# A minibinder against an SseB N-terminal domain

The target is an SseB protein N-terminal domain-containing protein from Amycolatopsis.

Target sequence: MSECVSEVPGAVPTDPVDAVLRLLADGRAEPRDLLEVLPGVVFGIAVDASGTAIVEPSPDGLPTVLVTTAPGHRERVDVPGWLDARLADLAAALPSDGVDVLLNPGGSTSRRVSAQSVRQAWLDAGTE

Starting binder: NNESYAGIKSVLVRYLEDKGGGYLEVRYALVLFPADMSLREVERRVREVFADKPSYEVLEYVN

A model of the two together, with the target as the first chain:
């Protein structure tokens, strides 16, 4: 444990996607690096009381579903519920156009990912 | 996919929401369903979800 720990206690990423999001925020990763880690987590899709995914404008105004990469990110989003989904389900649920994904909303490393990128990550995972 | 669903499908809806004081806002919703739910049941559930909105339009059934 004395080596290879890149962060102090309390700053440890919750999951591989969170780790890459932190690197992206620091300019230490490329967007394609994110796609490689998306298969590795169970996402939480924010839902309202009817089970409908909550769609909000991202900071740049585009409609997004709100998605967390681990339960620890859910406290920043005031919603009545969450639906667990893996990459395949997330990719299948996104429309052909018009709705992207906002990862870990309310967090300092929150990032919009296009629906096309989510689908590409799923296609790439299938070629492994 | 730890949830009870065998898979997920969705319906993209654009609707008006009354924000109070007569101000209407265009909103989007992505209604989620188990992949094995029939189209008829999906349509019925969508009508129920948006029954209390001034108006709505289904933009896409996402398989």
């Amino acid at each position: 444990m004395s080596e290879c720990v890149s962060e102090v206690p309390g700053a440890v990423p919750t999951d591989p996607v969170d780790a890459v999001l932190r690197l992206l925020a620091d300019g230490r990763a490329e967007p394609r690096d994110l796609l490689e880690v998306l298969p590795g987590v169970v996402f939480g899709i924010a839902v309202d009381a009817s089970g409908t995914a909550i769609v909000e404008p991202s900071p740049d105004g585009l409609p997004t579903v709100l998605v967390t990469t681990a339960p620890g990110h859910r406290e920043r989003v005031d919603v009545p519920g969450w639906l667990d989904a893996r990459l395949a389900d997330l990719a299948a649920a996104l429309p052909s156009d018009g709705v992207d994904v906002l990862l870990n909303p309310g967090g300092s490393t929150s990032r919009r990912v296009s629906a096309q990128s989510v689908r590409q990550a799923w296609l790439d995972a299938g070629t492994e | 996919n730890n949830e009870s669903y065998a898979g997920i499908k969705s319906v993209l809806v654009r609707y008006l929401e009354d924000k109070g004081g007569g101000y209407l806002e265009v909103r989007y919703a992505l209604v989620l369903f188990p992949a094995d739910m029939s189209l008829r049941e999906v349509e019925r559930r969508v009508r129920e979800v948006f029954a209390d909105k001034p108006s709505y339009e289904v933009l896409e059934y996402v398989n």

Every effect described here is estimated from a predicted structure, so outcomes and structures alike are computed rather than measured.

## Strands 2 and 3

The first variant, E60G, is expected to reduce affinity sharply. In the starting design, which is the incumbent, E60 on binder strand 3 lies against the target's P95 and S96 and forms hydrogen bonds to S96, including its backbone. Glycine has no side chain for either role and tends to loosen a strand. The variant cannot be placed reliably on the target, which suggests that this polar anchor matters.

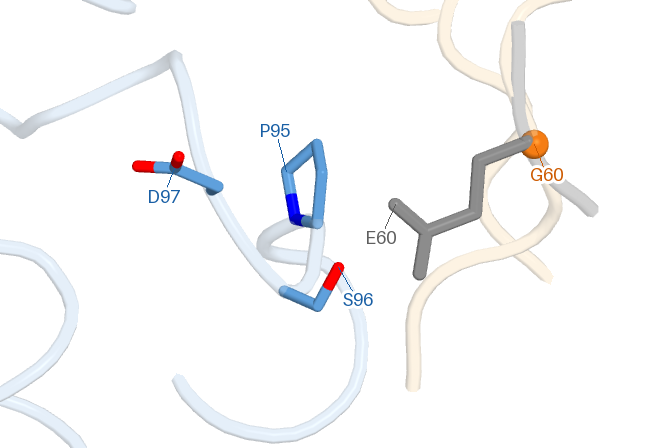
E60G laid onto the earlier pose near target P95, S96 and D97, with the old side chain gray, the new one orange and target residues blue. These views use one predicted model apiece and draw its polar contacts as dashes; the description keeps to bonds found in a majority of the models.

L32A brings a large predicted loss. The binder's L32, on strand 2, rests on a hydrophobic patch formed by target I45, A53 and L83. Alanine is probably too short to cover it, and no dependable pose emerges.

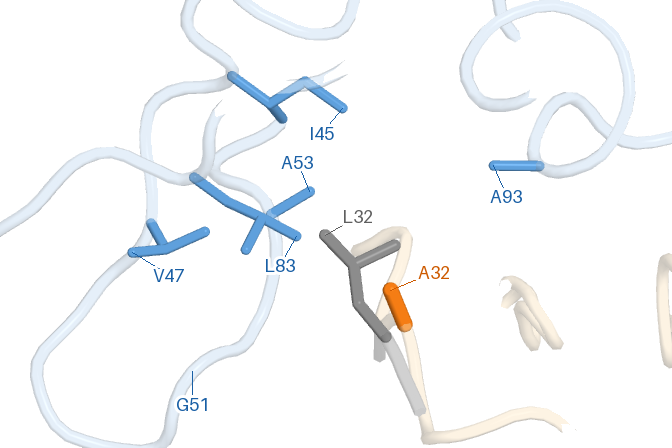
L32A laid onto the earlier pose, near target I45, A53 and L83.

With L32V/V62M, predicted binding is much weaker. Valine shortens the binder's reach toward that same patch, while methionine lengthens a strand 3 residue that sits against target A93 and P95. The pose is uncertain, and either change could be responsible.

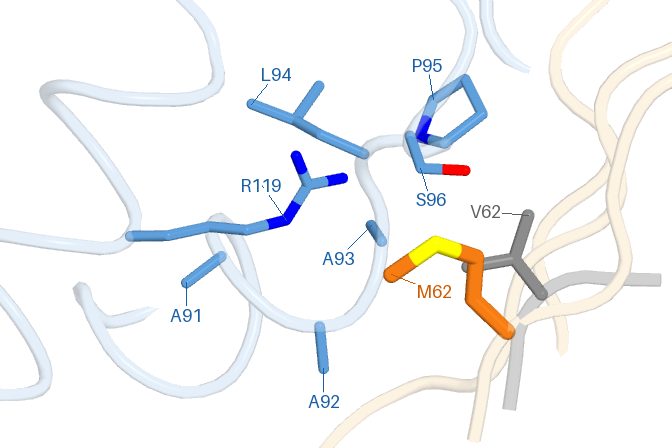
V62M beside target A92, A93, L94 and P95.

V31W lowers predicted affinity. V31 on binder strand 2 touches target T52, whereas the tryptophan variant has no well-defined placement. The indole ring may be too bulky here, and it replaces a β-branched residue well suited to a strand.

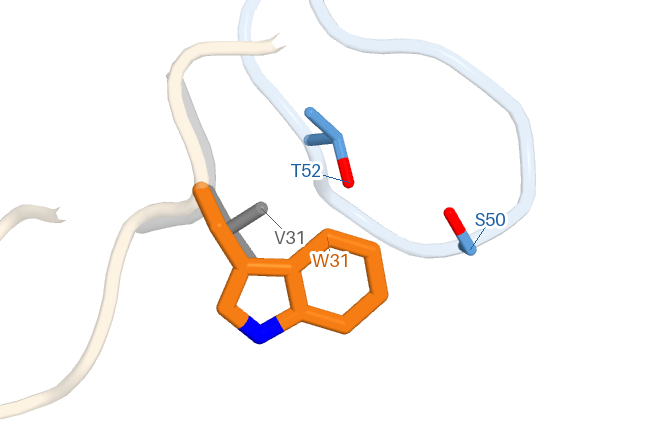
V31W near target S50 and T52.

Predicted affinity falls steeply with Y28W/L30R. The binder's Y28 leans on target V55, and its L30 contacts target V65 and P95 while pairing with A53 through a backbone hydrogen bond. The variant's position is unresolved. A charged arginine among nonpolar groups is a plausible cause, but the larger ring at 28 may contribute too.

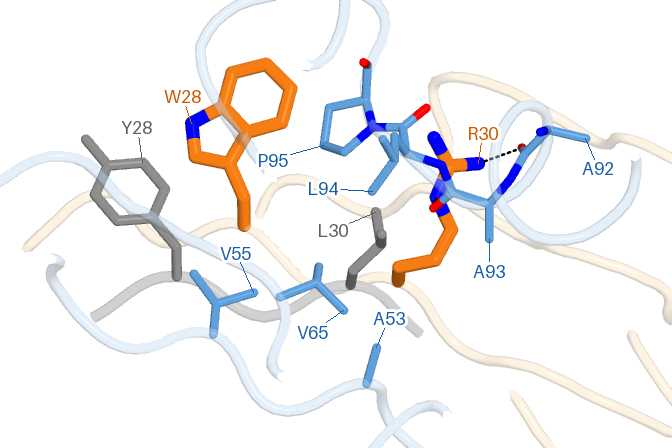
L30R and Y28W near target A53, V55, V65 and P95.

L32Q is expected to reduce affinity greatly. Glutamine is close to leucine in size but would bring a polar amide to target I45, A53 and L83, and the model settles on no pose. Taken with the alanine result, this suggests that binder position 32 needs both reach and hydrophobicity.

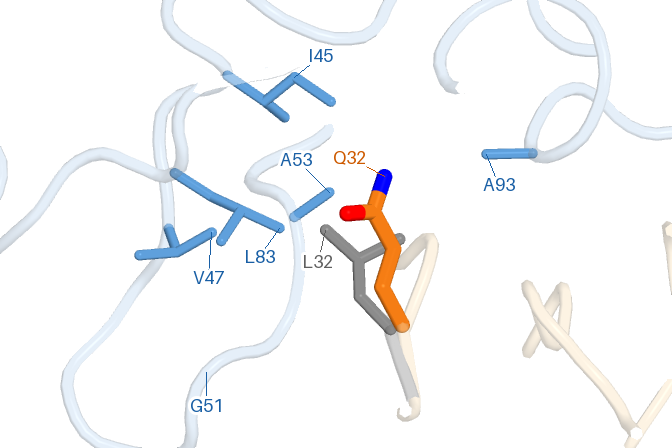
L32Q laid onto the earlier pose, near target I45, A53 and L83.

For L30T, the predicted loss is large, and the complex is again ill defined. Threonine could in principle keep the backbone bond to target A53. However, it offers less carbon and adds a hydroxyl where leucine meets target V65 and P95, so the identity of the side chain appears to count alongside the strand pairing.

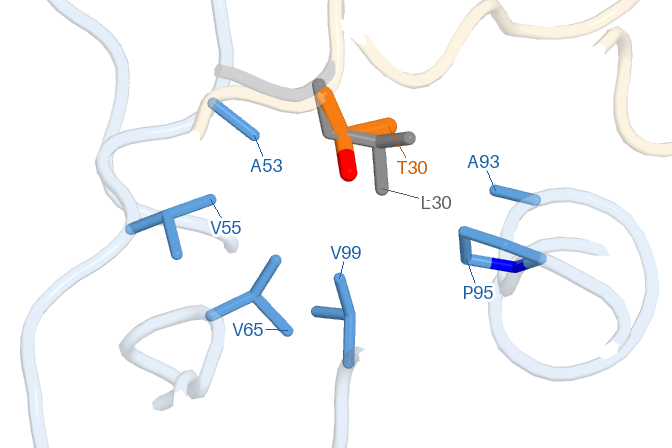
L30T laid onto the earlier pose, near target A53, V65 and P95.

Predicted binding is weaker with V62L. Leucine preserves the hydrophobicity of the binder's V62 but adds a carbon and moves the branch outward. No reliable pose results, and the fit against target A93 and P95 may depend on valine's compact shape.

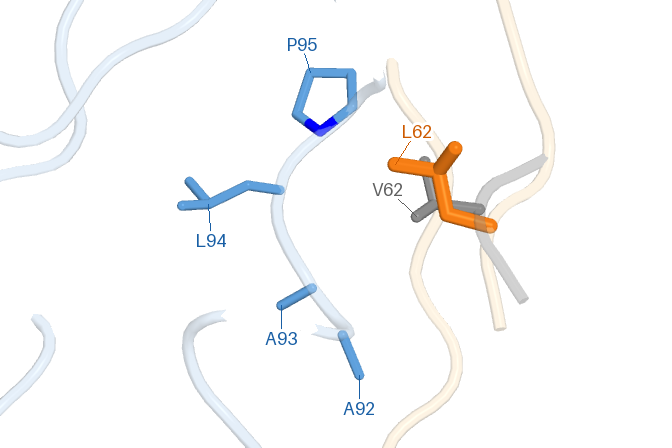
V62L beside target A93, L94 and P95.

V62W also gives a predicted loss, with the binder's placement in doubt. More nonpolar surface does not seem to help against target A93 and P95. All three replacements at binder position 62 are larger than valine, consistent with limited room, although methionine appears only alongside another change.

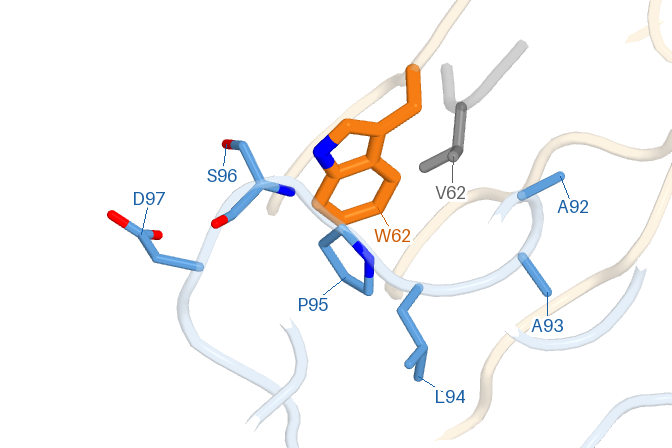
V62W near target A93, P95 and S96.

## The first strand and its surroundings

Y5M/A29K is expected to reduce affinity. Y5 lies in a binder loop with no lasting hold on the target, while A29 on strand 2 only grazes target T52, A53 and V55. A long, charged lysine might crowd the strand pairing, but without a trustworthy pose or a separate test, its effect cannot be told from that of M5.

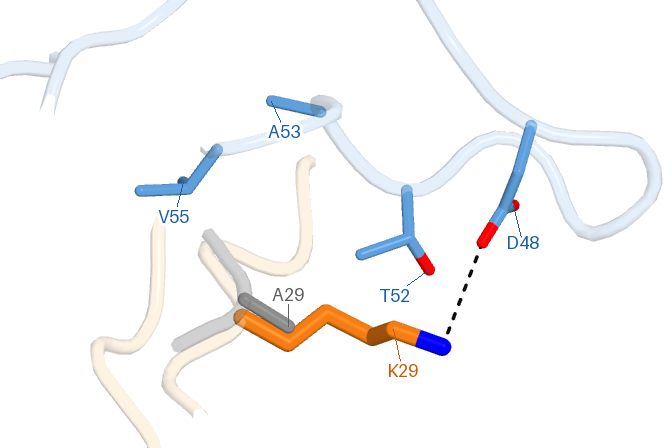
A29K near target D48, T52, A53 and V55.

Predicted affinity falls with S10V. On binder strand 1, S10 nestles against target A93 and hydrogen-bonds to its backbone. Valine removes the hydroxyl and adds bulk, either of which might explain why the variant finds no clear pose.

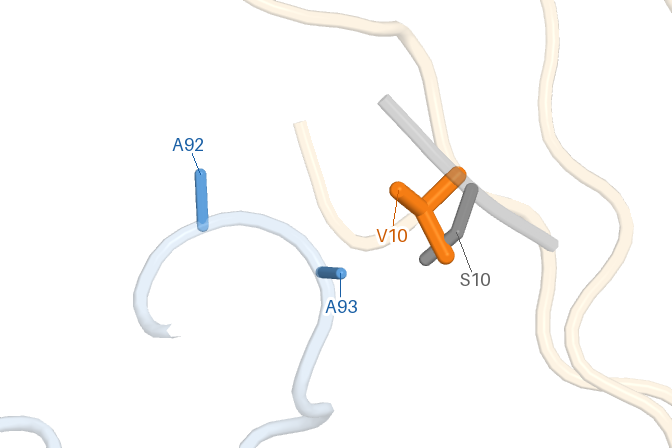
S10V beside target A92 and A93.

R45K is expected to enhance affinity, and the variant becomes the incumbent. Position 45 lies in the binder's helix, where neither arginine nor lysine keeps contact with the target. The positive charge is conserved, and the contacts do not explain the gain.

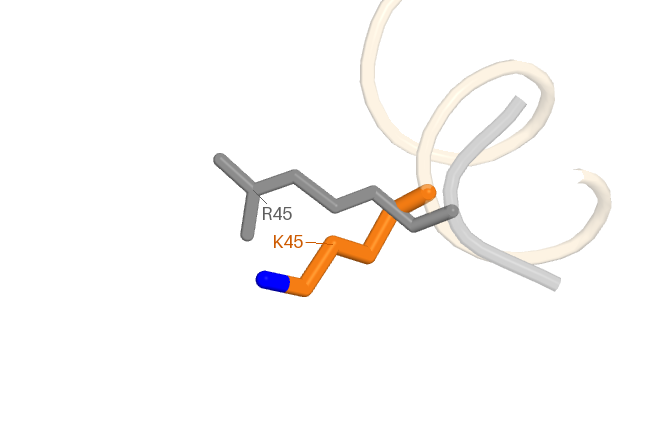
R45K, with no target residue close enough to be drawn.

On this new background, S10T makes predicted binding far weaker and leaves the pose uncertain. Threonine retains a hydroxyl that could bond to the backbone of target A93, so that group alone is apparently not enough. The extra branch, shared with valine, may be hard to accommodate.

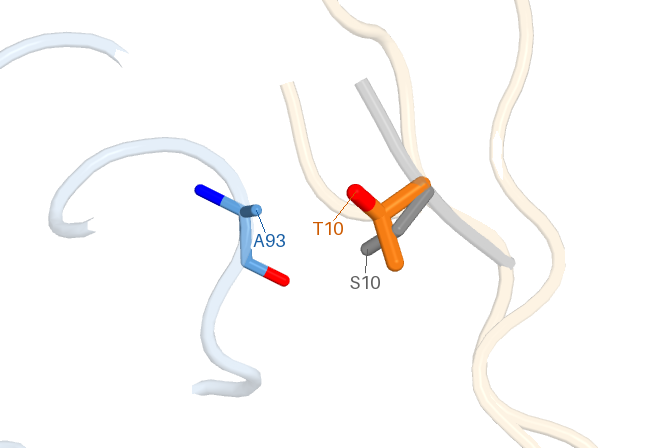
S10T beside target A93.

S10W produces a heavy predicted loss. Tryptophan gives up the hydroxyl and puts a large ring where serine closely approaches target A93, and no credible placement is found. All three substitutions fit the inference that binder position 10 has little room to spare.

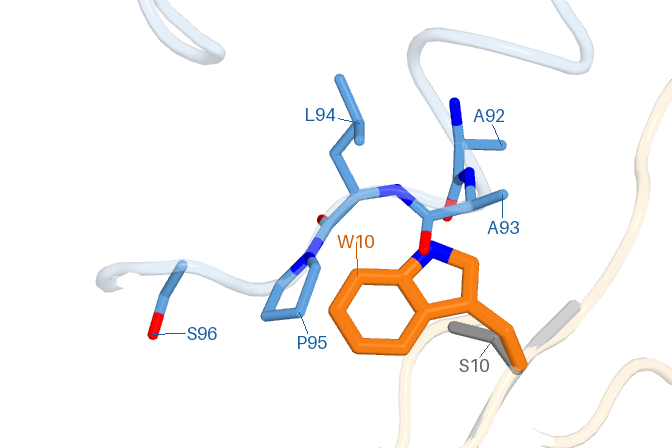
S10W laid onto the earlier pose, near target A92, A93 and P95.

## The surface around target P95

With L30I, predicted affinity rises, and the change is carried forward with R45K. In the incumbent, L30 pairs with the backbone of target A53 and contacts P95. Isoleucine keeps both interactions and also reaches target V55 and V99. Like threonine it is β-branched, but it retains leucine's size and nonpolar character, which probably suits this hydrophobic surface.

Other contacts adjust as well. The binder's K9 meets target A92, and two contacts of the starting design return: the salt bridge from binder R27 to target E56 and the packing of binder Y28 against target V55. Meanwhile, binder I8 leaves target L83 and D89.

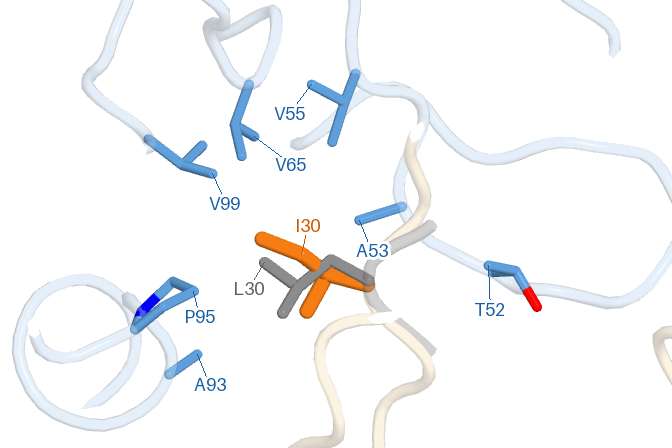
L30I among target A53, V55, P95 and V99.

L12Y/V31I yields a predicted gain, and both changes join the incumbent. On binder strand 1, Y12 covers target P95 and V99, as leucine does before it. On strand 2, I31 only brushes target T52, like the incumbent's valine. Aromatic rings often stack well on proline, and isoleucine keeps a strand-friendly shape without tryptophan's bulk. Still, the partners are unchanged, and neither change can be credited alone.

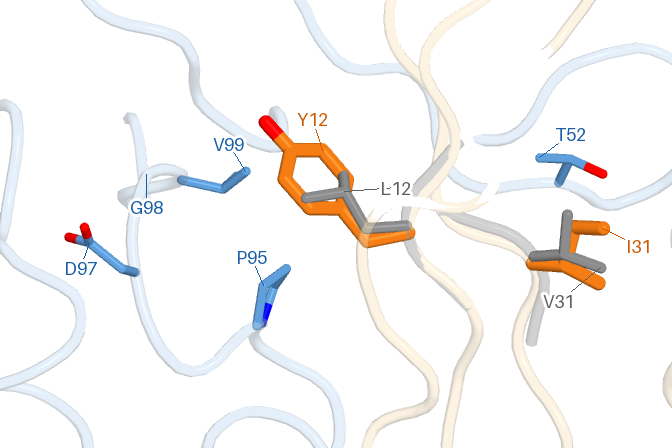
L12Y and V31I near target T52, P95 and V99.

## The periphery of the interface

L39M is expected to reduce affinity substantially. Neither residue at this position in the binder's helix has a persistent target contact, yet the interface rearranges. Binder K9 and Y28 lose their contacts with target A92 and V55, respectively. Binder G7 and I8 engage target D89, and S10 gains a hydrogen bond to the backbone of target A92. Methionine may alter the binder's internal packing, though the contacts reveal no direct cause.

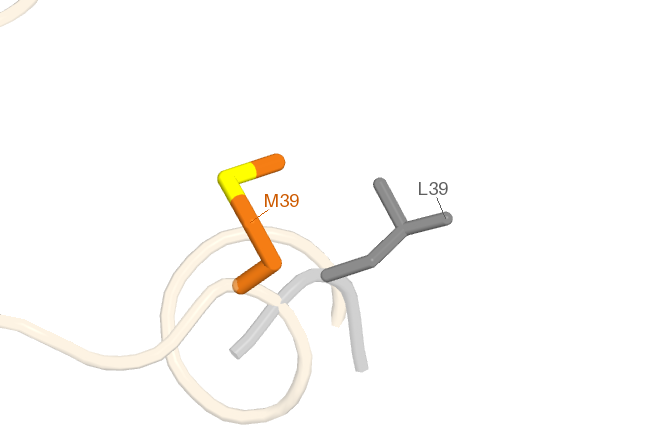
L39M, with no target residue near enough to be shown.

Under E3I/K19R, predicted binding is weaker. Binder loop residue E3 has no regular partner, but I3 forms backbone hydrogen bonds with target W82 and D84 and rests on L83. Binder N1 also pairs with target W82, and Y5 and I8 gather on L83. Position 19, on strand 1, stays out of contact.

At the same time, the binder loses the K9 contact with target A92, the S10 bond to target A93 and the R27 salt bridge to target E56. The new N-terminal contacts apparently fail to make up for these, although the two changes are not tested apart.

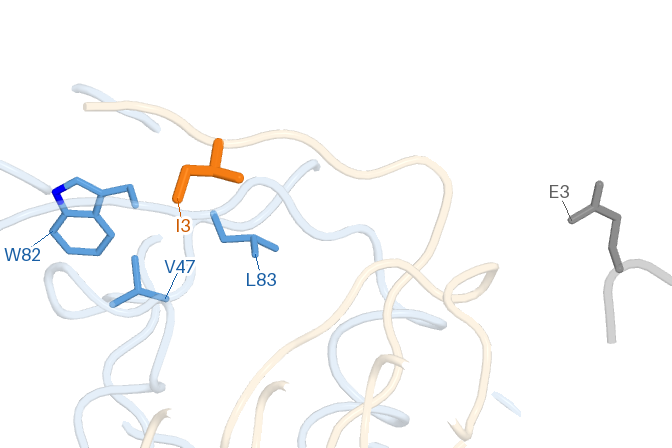
E3I near target V47, W82 and L83, with the old binder laid onto the new pose.

V26E/D36S leads to a predicted loss. Binder positions 26, on strand 2, and 36, in a loop, have no sustained target contact before or after, but the pose moves. Binder A6 meets target A88, and G7 and I8 meet target D89, while the same K9, S10 and R27 interactions disappear. Glutamate may support the strand less well than valine, but the shift cannot be assigned to either change.

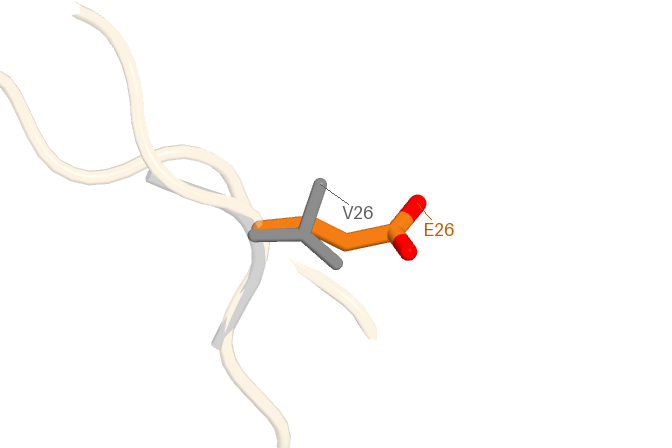
V26E, with the old binder laid onto the new pose and no target residue close enough to be drawn.

## The assembled interface

The best design carries L12Y/L30I/V31I/R45K. Its predicted binding is much stronger than that of the starting design, and its interface is modelled with confidence.

Final binder: NNESYAGIKSVYVRYLEDKGGGYLEVRYAIILFPADMSLREVERKVREVFADKPSYEVLEYVN

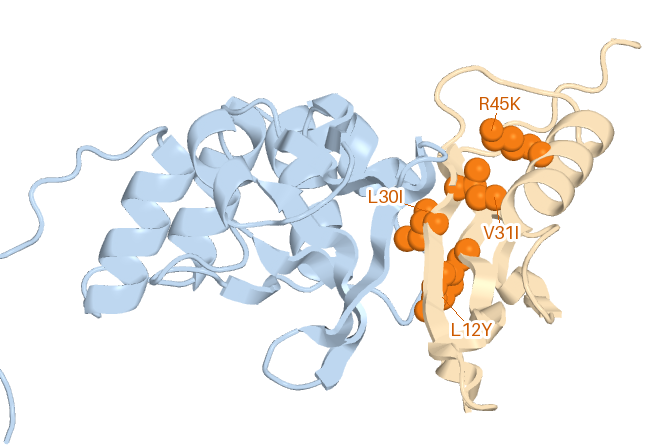
The final complex, with the target pale blue, the binder pale orange and side chains that differ from the start as orange spheres.

The predictions favor a binder whose second strand pairs with the backbone of target A53 and lays nonpolar side chains around it. Isoleucine is preferred at binder position 30, reaching target V55, P95 and V99, and leucine at 32, against target A53. Smaller or polar residues fare poorly at both. Alongside, binder Y28 covers target V55 and R27 forms a salt bridge with target E56, though neither is tested alone.

Around target residues 92–96, the favored binder has a small serine at 10 to bond with A93, a compact valine at 62 against L94 and P95, and glutamate at 60 to bond with S96. Binder K9 rests on target A92. Tyrosine at 12, over target P95 and V99, is favored in combination with isoleucine at 31. Away from the target, lysine at 45 and leucine at 39 are preferred for reasons the contacts leave open.

The predictions argue against extra bulk at binder positions 10 and 62, tryptophan at 31, glycine at 60, and changes that gain contacts near the binder's N-terminus at the expense of those with target E56, V55, A92 or A93.